# Designing a minibinder for a DUF4360 protein

The starting design is a helical, 75-residue minibinder that lies across strands, loops and a helical patch of its target, a DUF4360 domain-containing protein from Micromonosporaceae.

Target: MLNALTAGAMAVSSLTAPAAPPPTTEMVIDVVKTNGTGCPPGSAEVIVSPDNKAFTVSYSKFVAQVGPETAATDVRKNCQLLLNVLVPDGYTYAVAGVDYRGYANLQKGVTATESAFYYFQGESHTTEIKHELVGYLADEWQHSDRVPVESMSFLDCDNKRYLSVNTELKVDPANADRSVTNWVAMDSIDGDLETTYHVAWKRC

Starting design: MELTKEDLIMIGVGAQFLGNNDKEDKEEYKKILKEEVSIEELEELIKESLQITEDDLKNEKKIEEILKKARKIYN

A model of the two together, with the target as the first chain:
């Protein structure tokens, strides 16, 4: 009887087995290039977690808005970060998921959209997520995406490719009272709402 | 080659929609750039978005490469 129960549990567990444990040497991430009005130079910071399970991106100027004295182009902002992820010898990695976080101040009926994707350069990008926010909303927001283990796309062990991470924010100016600023932001003014990229590891 | 406002709009859309294939969003943003944004504001948007200089905007070869990429992204 114990063997039958153990066999059943093992079958379920082995179908969802995780990737290899993280390396003990910390990965190094260099920001090779930034593009977009959402991340002017010096306004995005990337920090690797000590356990190599994640890296975070802090944004200090990533705001889309519509309101008094706002530019027409403020309705949409984007950021592309081109990352050189330097991993220890004998390992490769995949993005296992992302927690997108920010803050919004939206009047009733005003919509904003957060869109995101990522890819290794030279490969197809992930399916673009779109997260709609609808006022009234004056609070932090979060949208999390997770990659099923069987769908993870690991960087080839013999290819060095930059990781592109792409985020877009939009406030729909329709239905907005232009006497009030409606806005959506990645992160917060205090930097407490970093975007977290979860990392899975594989031995080469 | 002289850059028209239409060329600058195309560059501005290309800078905002890297990898995004939502045609409706591209057309909506293009309309905003055409109707609500001056040439001078478009040039500032492009310089900020692509992190290029005023001298780069006057560099015919560089701008032709940028415009070619933007047309490919838009279409």
């Amino acid at each position: 009887m114990l063997n039958a129960l153990t066999a059943g549990a093992m079958a379920v567990s082995s179908l969802t087995a995780p990737a290899a444990p993280p390396p003990t040497t910390e990965m190094v991430i260099d920001v090779v290039k930034t593009n977009g009005t959402g991340c002017p130079p010096g306004s995005a910071e990337v920090i690797v977690s000590p356990d190599n399970k994640a890296f975070t991106v802090s944004y200090s100027k990533f705001v889309a808005q519509v309101g008094p004295e706002t530019a027409a182009t403020d309705v949409r902002k984007n950021c592309q970060l081109l990352l050189n992820v330097l991993v220890p010898d004998g390992y490769t990695y995949a993005v296992a998921g992302v927690d997108y976080r920010g803050y919004a101040n939206l009047q009733k009926g005003v919509t904003a959209t957060e869109s995101a994707f990522y890819y290794f350069q030279g490969e197809s990008h992930t399916t673009e997520i779109k997260h709609e926010l609808v006022g009234y909303l004056a609070d932090e927001w979060q949208h999390s995406d997770r990659v099923p283990v069987e769908s993870m796309s690991f960087l080839d062990c013999d290819n060095k490719r930059y990781l592109s991470v792409n985020t877009e924010l939009k406030v729909d100016p329709a239905n907005a009272d232009r006497s009030v600023t409606n806005w959506v932001a990645m992160d917060s003014i205090d930097g407490d709402l970093e975007t977290t990229y979860h990392v899975a590891w594989k031995r080469c | 080659m002289e850059l028209t406002k239409e060329d600058l709009i195309m560059i501005g859309v290309g800078a905002q929609f890297l990898g995004n294939n939502d045609k409706e969003d591209k057309e909506e943003y293009k309309k905003i750039l055409k109707e609500e944004v001056s040439i001078e504001e478009l040039e500032e948007l492009i310089k900020e978005s692509l992190q290029i200089t005023e001298d780069d905007l006057k560099n015919e070869k560089k701008i032709e490469e940028i415009l070619k990429k933007a047309r490919k992204i838009y279409n």

The binder's first helix and the loop after it meet the strands bearing target Arg76, Asn78 and Gln80. Its second helix presents acidic side chains to target Arg76, Lys130 and Lys170, while its third runs past target Thr73 to the loop at target Gly36 and Thr37. All structures and effects on binding described here are computed predictions, not laboratory measurements.

Each variant mutates the binder and is compared with the incumbent, the best design so far.

1. Ala15 hydrogen-bonds through its backbone to target Asn78, and Phe17, in the adjoining loop, rests on target Arg76. What does changing alanine 15 to serine and phenylalanine 17 to arginine do to affinity? It sharply lowers predicted affinity. Ser15 only grazes target Asn78, and Arg17 hydrogen-bonds to target Gln80. An aromatic ring probably suits the target's arginine better than another positive charge does, though the serine may share the blame.

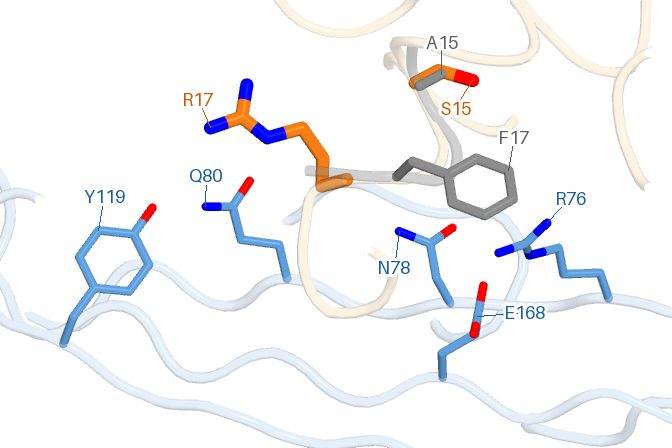
Phenylalanine 17 to arginine and alanine 15 to serine near target Arg76, Asn78 and Gln80, with old side chains gray, new ones orange and target residues blue. Each close-up shows one of several predicted models, with close polar atoms joined by dashes; some don't hold up in repeat predictions, and the text doesn't count them.

2. On the second helix, Asp25 forms salt bridges with target Arg76, Lys130 and Lys170, while Glu28 pairs with target Lys170 near target Asp172. Is mutating aspartate 25 to glutamine and glutamate 28 to threonine an upgrade or a downgrade? A large predicted downgrade. The variant cannot be placed reliably on the target, plausibly because neutral side chains no longer complement the basic patch.

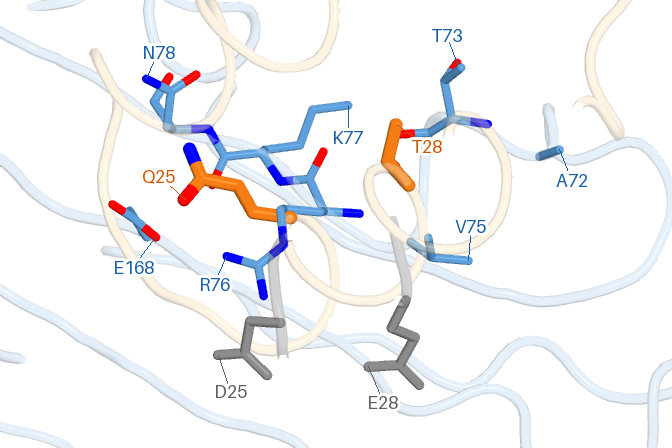
Aspartate 25 to glutamine and glutamate 28 to threonine, laid onto the incumbent's pose near target Ala72, Arg76 and Glu168.

3. Asp25 faces that basic patch, and Glu48, on the third helix, lies against target Thr37. Does changing aspartate 25 to leucine and glutamate 48 to leucine raise, lower or preserve binding? It greatly lowers modelled binding. No dependable pose emerges. Leucine resembles aspartate in shape but cannot form salt bridges, so the missing charge at position 25 is a likely contributor.

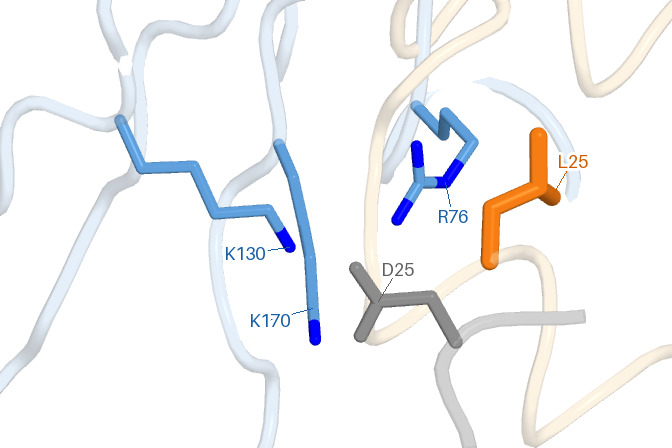
Aspartate 25 to leucine, overlaid on the incumbent's pose beside target Arg76, Lys130 and Lys170.

4. Gln16, on the first helix, hydrogen-bonds to target Asn78, and loop residue Val37 touches target Thr73. Were the binder to carry glutamine 16 to asparagine and valine 37 to leucine, how would it fare? Worse than the incumbent, by prediction. Asn16 bonds to target Thr37 instead, and Leu37 keeps the valine's contact. Tyr29 and Gln51 gain contacts, but Asp22 and Asp25 lose their salt bridges to target Lys130, suggesting a less favorable seating overall.

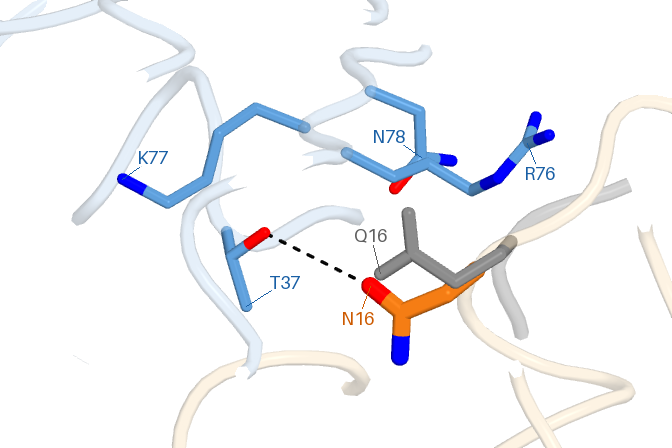
Glutamine 16 to asparagine, with target Thr37, Arg76, Lys77 and Asn78.

5. Glu43 and Ile46, on the third helix, make no steady contact with the target. Will changing glutamate 43 to lysine and isoleucine 46 to valine let the binder engage more strongly? Yes, predicted binding is stronger, and both mutations pass into the new incumbent. Neither new residue holds the target, but Gln16 now nestles against target Arg76 and Asn78, and the Leu18 backbone bonds to target Asn166. Asp25 loses target Lys130, and Ile32 leaves target Ala72. The benefit seems indirect, and the contacts do not reveal its cause.

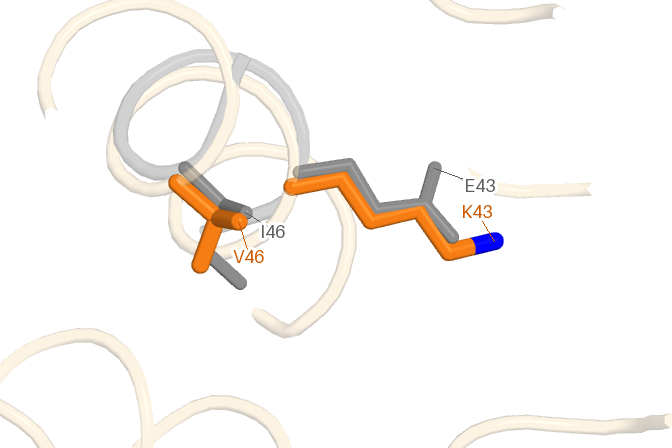
Glutamate 43 to lysine and isoleucine 46 to valine, with no target residue close enough to draw.

6. Phe17 leans on target Arg76, and Leu45, on the third helix, on target Thr73. Would you keep or drop a variant with phenylalanine 17 to arginine and leucine 45 to isoleucine? Drop it, as computed binding suffers badly. Its placement is uncertain. Both variants with Arg17 fare poorly, consistent with repulsion from target Arg76, although neither isolates that mutation.

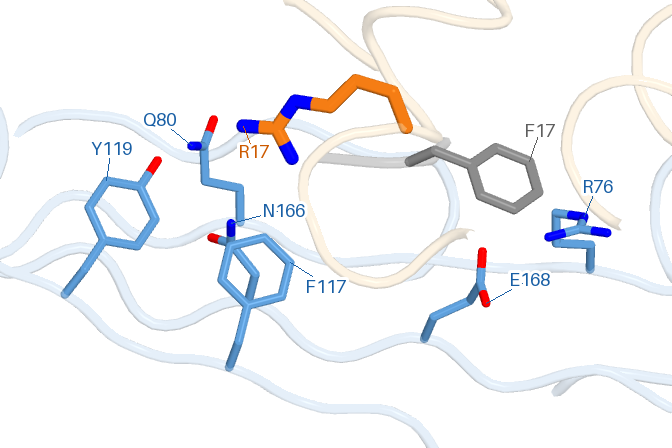
Phenylalanine 17 to arginine, with target Arg76, Gln80, Phe117 and Tyr119.

7. Loop residue Leu18 lies against target Gln80 and Asn166, bonding to the latter through its backbone, and Val37 touches target Thr73. What does changing leucine 18 to histidine and valine 37 to tyrosine do to affinity? It lowers expected affinity. His18 keeps the leucine's contacts, and Tyr37 adds hydrogen bonds to target Thr73, but Leu45 loses its hold on that threonine. The bulky tyrosine may displace useful packing, so extra hydrogen bonds need not mean a better design.

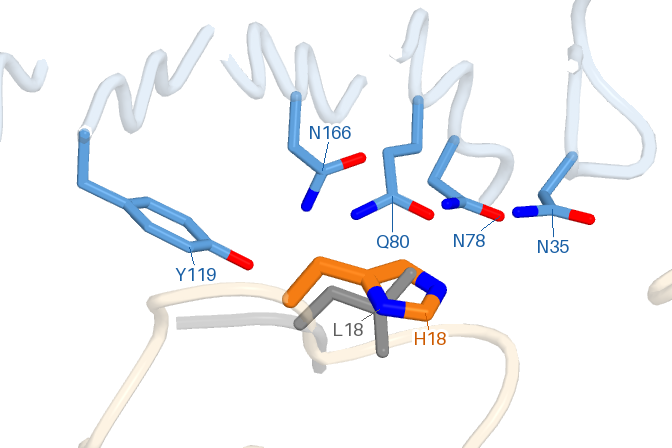
Leucine 18 to histidine, with target Asn78, Gln80 and Asn166.

8. Glu28 pairs with target Lys170 close to the like-charged target Asp172, and Glu48 rests on target Thr37. Is mutating glutamate 28 to histidine and glutamate 48 to aspartate an upgrade or a downgrade? A downgrade in predicted binding. His28 finds no lasting partner, the shorter Asp48 only brushes target Gly36 and Thr37, and Gln16 stops packing against target Asn78. These losses probably outweigh any relief from charge repulsion.

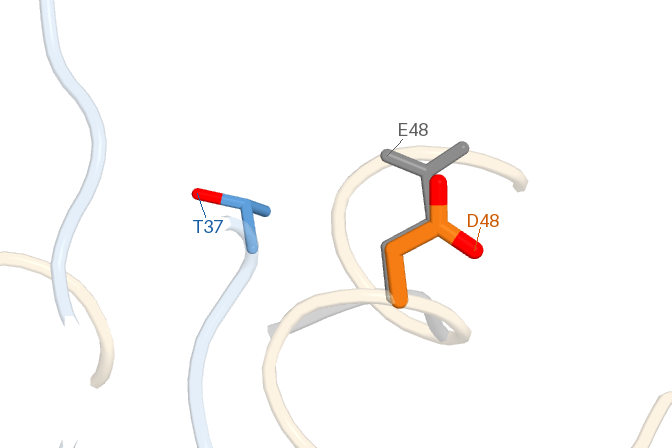
Glutamate 48 to aspartate beside target Thr37.

9. Loop residue Gly19 skims target Phe117, Thr126, Glu128 and Asn166, while Ser49, on the third helix, bonds backbone to backbone with target Gly36. Does changing glycine 19 to tryptophan and serine 49 to histidine raise, lower or preserve binding? It lowers predicted binding steeply. Trp19 reaches target Phe117, and His49 keeps the backbone bond while adding contacts with target Thr37 and Asn78. However, Gln16 trades its hydrogen bond to target Asn78 for one to target Glu168, Leu18 loses its bond to target Asn166, and Asn20 comes off target Phe117. The added bulk appears to disturb its neighbors.

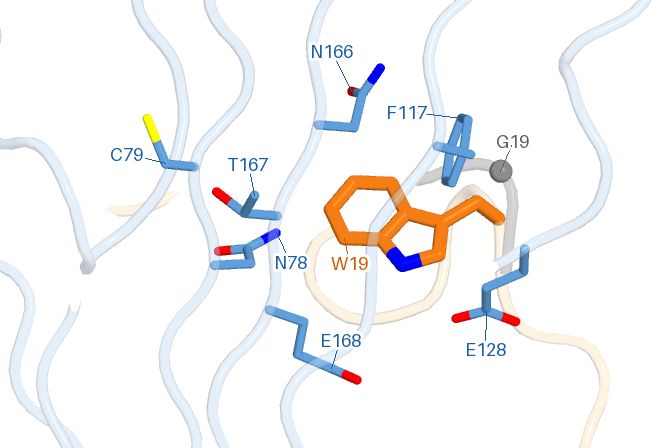
Glycine 19 to tryptophan, with target Phe117, Glu128, Asn166 and Glu168.

10. On the second helix, Tyr29 lies against target Arg76, and Leu33 grazes target Thr73. How would a binder with tyrosine 29 to glutamate and leucine 33 to lysine fare against the incumbent? It is expected to bind far worse. No trustworthy pose is found. Although glutamate could in principle pair with arginine, this helix face may need aromatic and hydrophobic packing, whether against the target or within the binder.

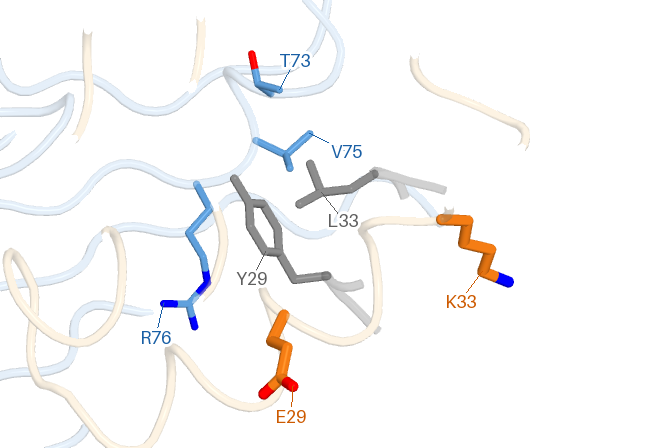
Tyrosine 29 to glutamate and leucine 33 to lysine, laid onto the incumbent's pose near target Thr73, Val75 and Arg76.

11. Glu36, on the second helix, lightly contacts target Ala72 and Arg178, and Ser49 has its backbone bond to target Gly36. Will changing glutamate 36 to phenylalanine and serine 49 to leucine strengthen binding? No, modelled binding is much weaker. The pose is too uncertain to read contacts from. As with His49, a larger side chain may fit poorly where the backbones meet, but Phe36 could also be responsible.

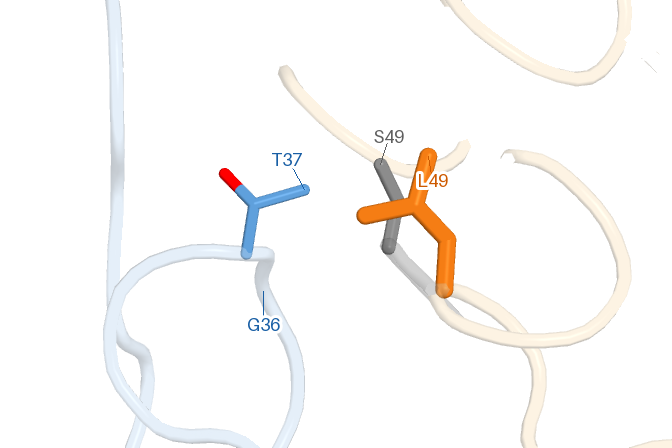
Serine 49 to leucine, with target Gly36 and Thr37.

12. Gln16 hydrogen-bonds to target Thr37 and Asn78 and touches target Arg76, while Asp25 bridges target Arg76 and Lys170 near target Glu168. Would you keep or drop glutamine 16 to methionine together with aspartate 25 to phenylalanine? Drop the pair, since predicted binding falls heavily. The binder shifts, putting Met16 against target Asn35, Asn78 and Cys79 and Phe25 against target Phe117. Met16 makes a backbone bond to target Gln80, but Ala15 and Leu18 lose their backbone bonds. The original polar side chains probably help keep the binder aligned.

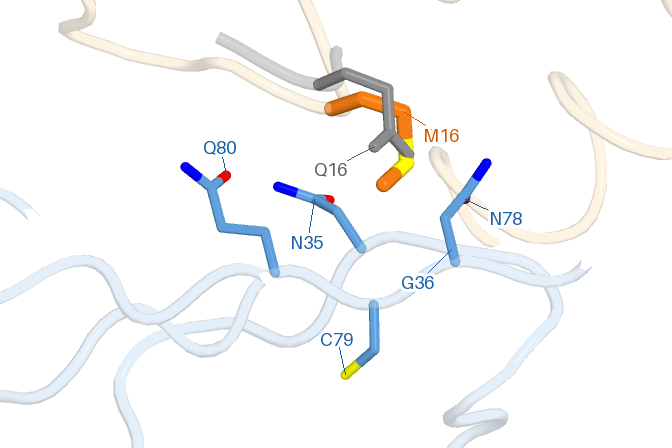
Glutamine 16 to methionine near target Asn35, Asn78, Cys79 and Gln80, with the old binder laid onto the new pose.

13. Leu18 sits on target Gln80 and Asn166, and Glu28 pairs with target Lys170. What does changing leucine 18 to arginine and glutamate 28 to aspartate do to affinity? It lowers computed affinity. Arg18 hydrogen-bonds to target Gln80 and keeps the backbone bond to target Asn166, which Gln16 now also bonds to, but it no longer packs there. Asp28 has no steady contact. The lost packing or aspartate's shorter reach could account for the decline.

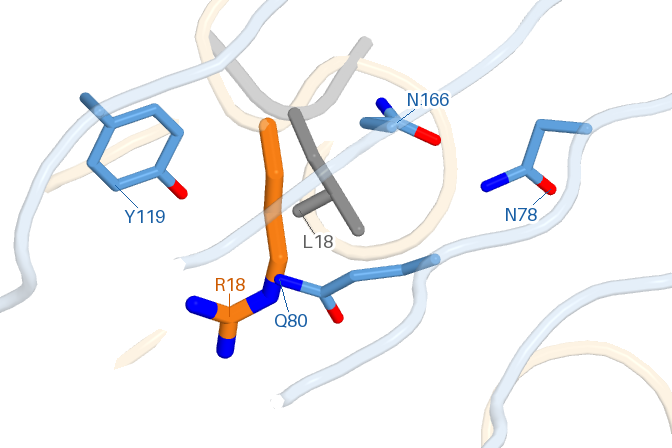
Leucine 18 to arginine, with target Asn78, Gln80, Tyr119 and Asn166.

14. Phe17 rests on target Arg76, and Leu45 on target Thr73. Is mutating phenylalanine 17 to tryptophan and leucine 45 to alanine an upgrade or a downgrade? A severe predicted downgrade. The binder finds no convincing placement. Tryptophan may be too large despite being aromatic, or alanine too small to reach the target's threonine.

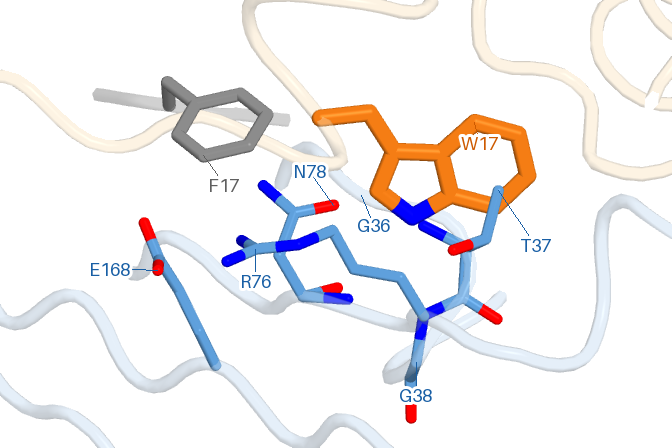
Phenylalanine 17 to tryptophan, overlaid on the incumbent's pose near target Thr37, Arg76 and Asn78.

15. Leu45 touches target Thr73, while Gln51, in the loop after the third helix, hydrogen-bonds to target Thr34 and meets target Pro41. Does changing leucine 45 to tyrosine and glutamine 51 to histidine raise, lower or preserve binding? It raises predicted binding, and this variant becomes the incumbent. Tyr45 spans target Thr37 and Thr73. His51 bonds to the backbone of target Thr34, Gly36 and Cys39 and to that threonine's side chain, tucking against target Asn35, Pro40 and Pro41. Gln16 now bonds to the backbone of target Asn78 and gains target Asn166, while Glu28 loses its salt bridge. Rings with polar groups seem to suit this loop's exposed backbone and threonines, though neither mutation can be credited alone.

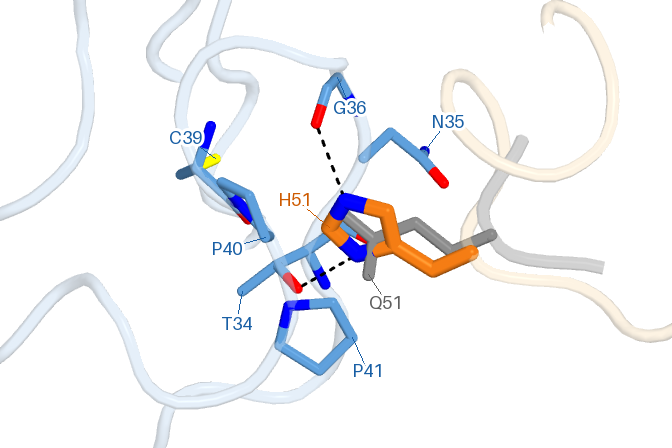
Glutamine 51 to histidine, with target Thr34, Asn35, Gly36, Cys39, Pro40 and Pro41.

16. Loop residue Asn20 touches target Phe117 and hydrogen-bonds to target Glu168, while Glu48 now just skims target Gly36 and Thr37. Were the binder to carry asparagine 20 to arginine and glutamate 48 to lysine, how would it fare? Far worse than the incumbent, by prediction. Arg20 forms salt bridges with target Glu128 and Glu168 but approaches target Lys130, and Lys48 has no stable partner. Gln16 loses its bonds to target Asn78 and Asn166, and Leu18 leaves target Gln80. The new charge pairs probably cannot repay that disruption.

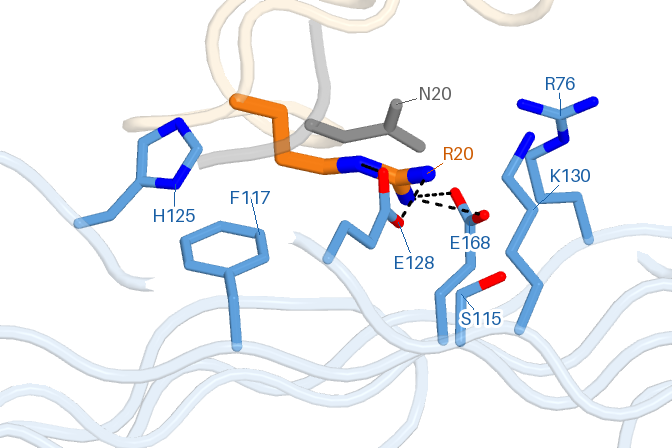
Asparagine 20 to arginine, with target Phe117, Glu128, Lys130 and Glu168.

The best design overall is variant 15, which carries glutamate 43 to lysine, leucine 45 to tyrosine, isoleucine 46 to valine and glutamine 51 to histidine. It is predicted to bind far better than the starting design, with a confidently modelled interface.

Final design: MELTKEDLIMIGVGAQFLGNNDKEDKEEYKKILKEEVSIEELKEYVKESLHITEDDLKNEKKIEEILKKARKIYN

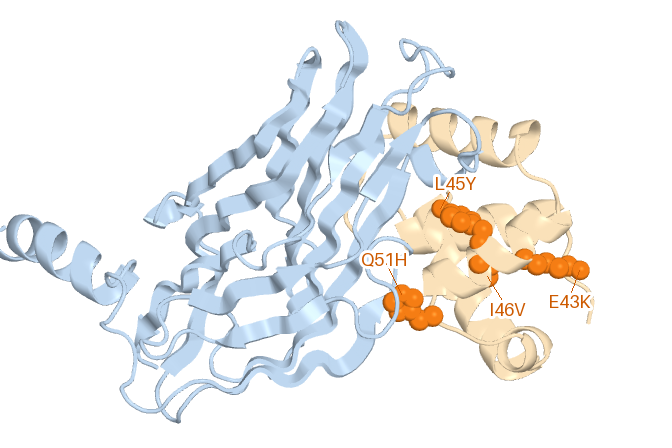
The whole final complex, with the target pale blue, the binder pale orange and side chains that differ from the start as orange spheres.

Because mutations come in pairs, preferences at single positions are inferences. Around target Arg76, the predictions favor aromatic Phe17 and Tyr29, plus an acidic Asp25 that also reaches target Lys170. Along the strands, they favor small Ala15 and Gly19, the amides of Gln16 and Asn20, and hydrophobic Leu18, which together preserve hydrogen bonds to target Asn78, Asn166 and Glu168. At target Thr73 and the stretch from target Thr34 to Pro41, they favor compact Val37 and Ser49 with the polar rings of Tyr45 and His51. Lys43 and Val46 are favored as a pair despite lying off the interface.

The predictions disfavor removing the charge at binder position 25, putting charges at 17 or 29, adding bulk at 19 or 49, and gaining new contacts at the expense of the hydrogen bonds around Gln16 and Leu18.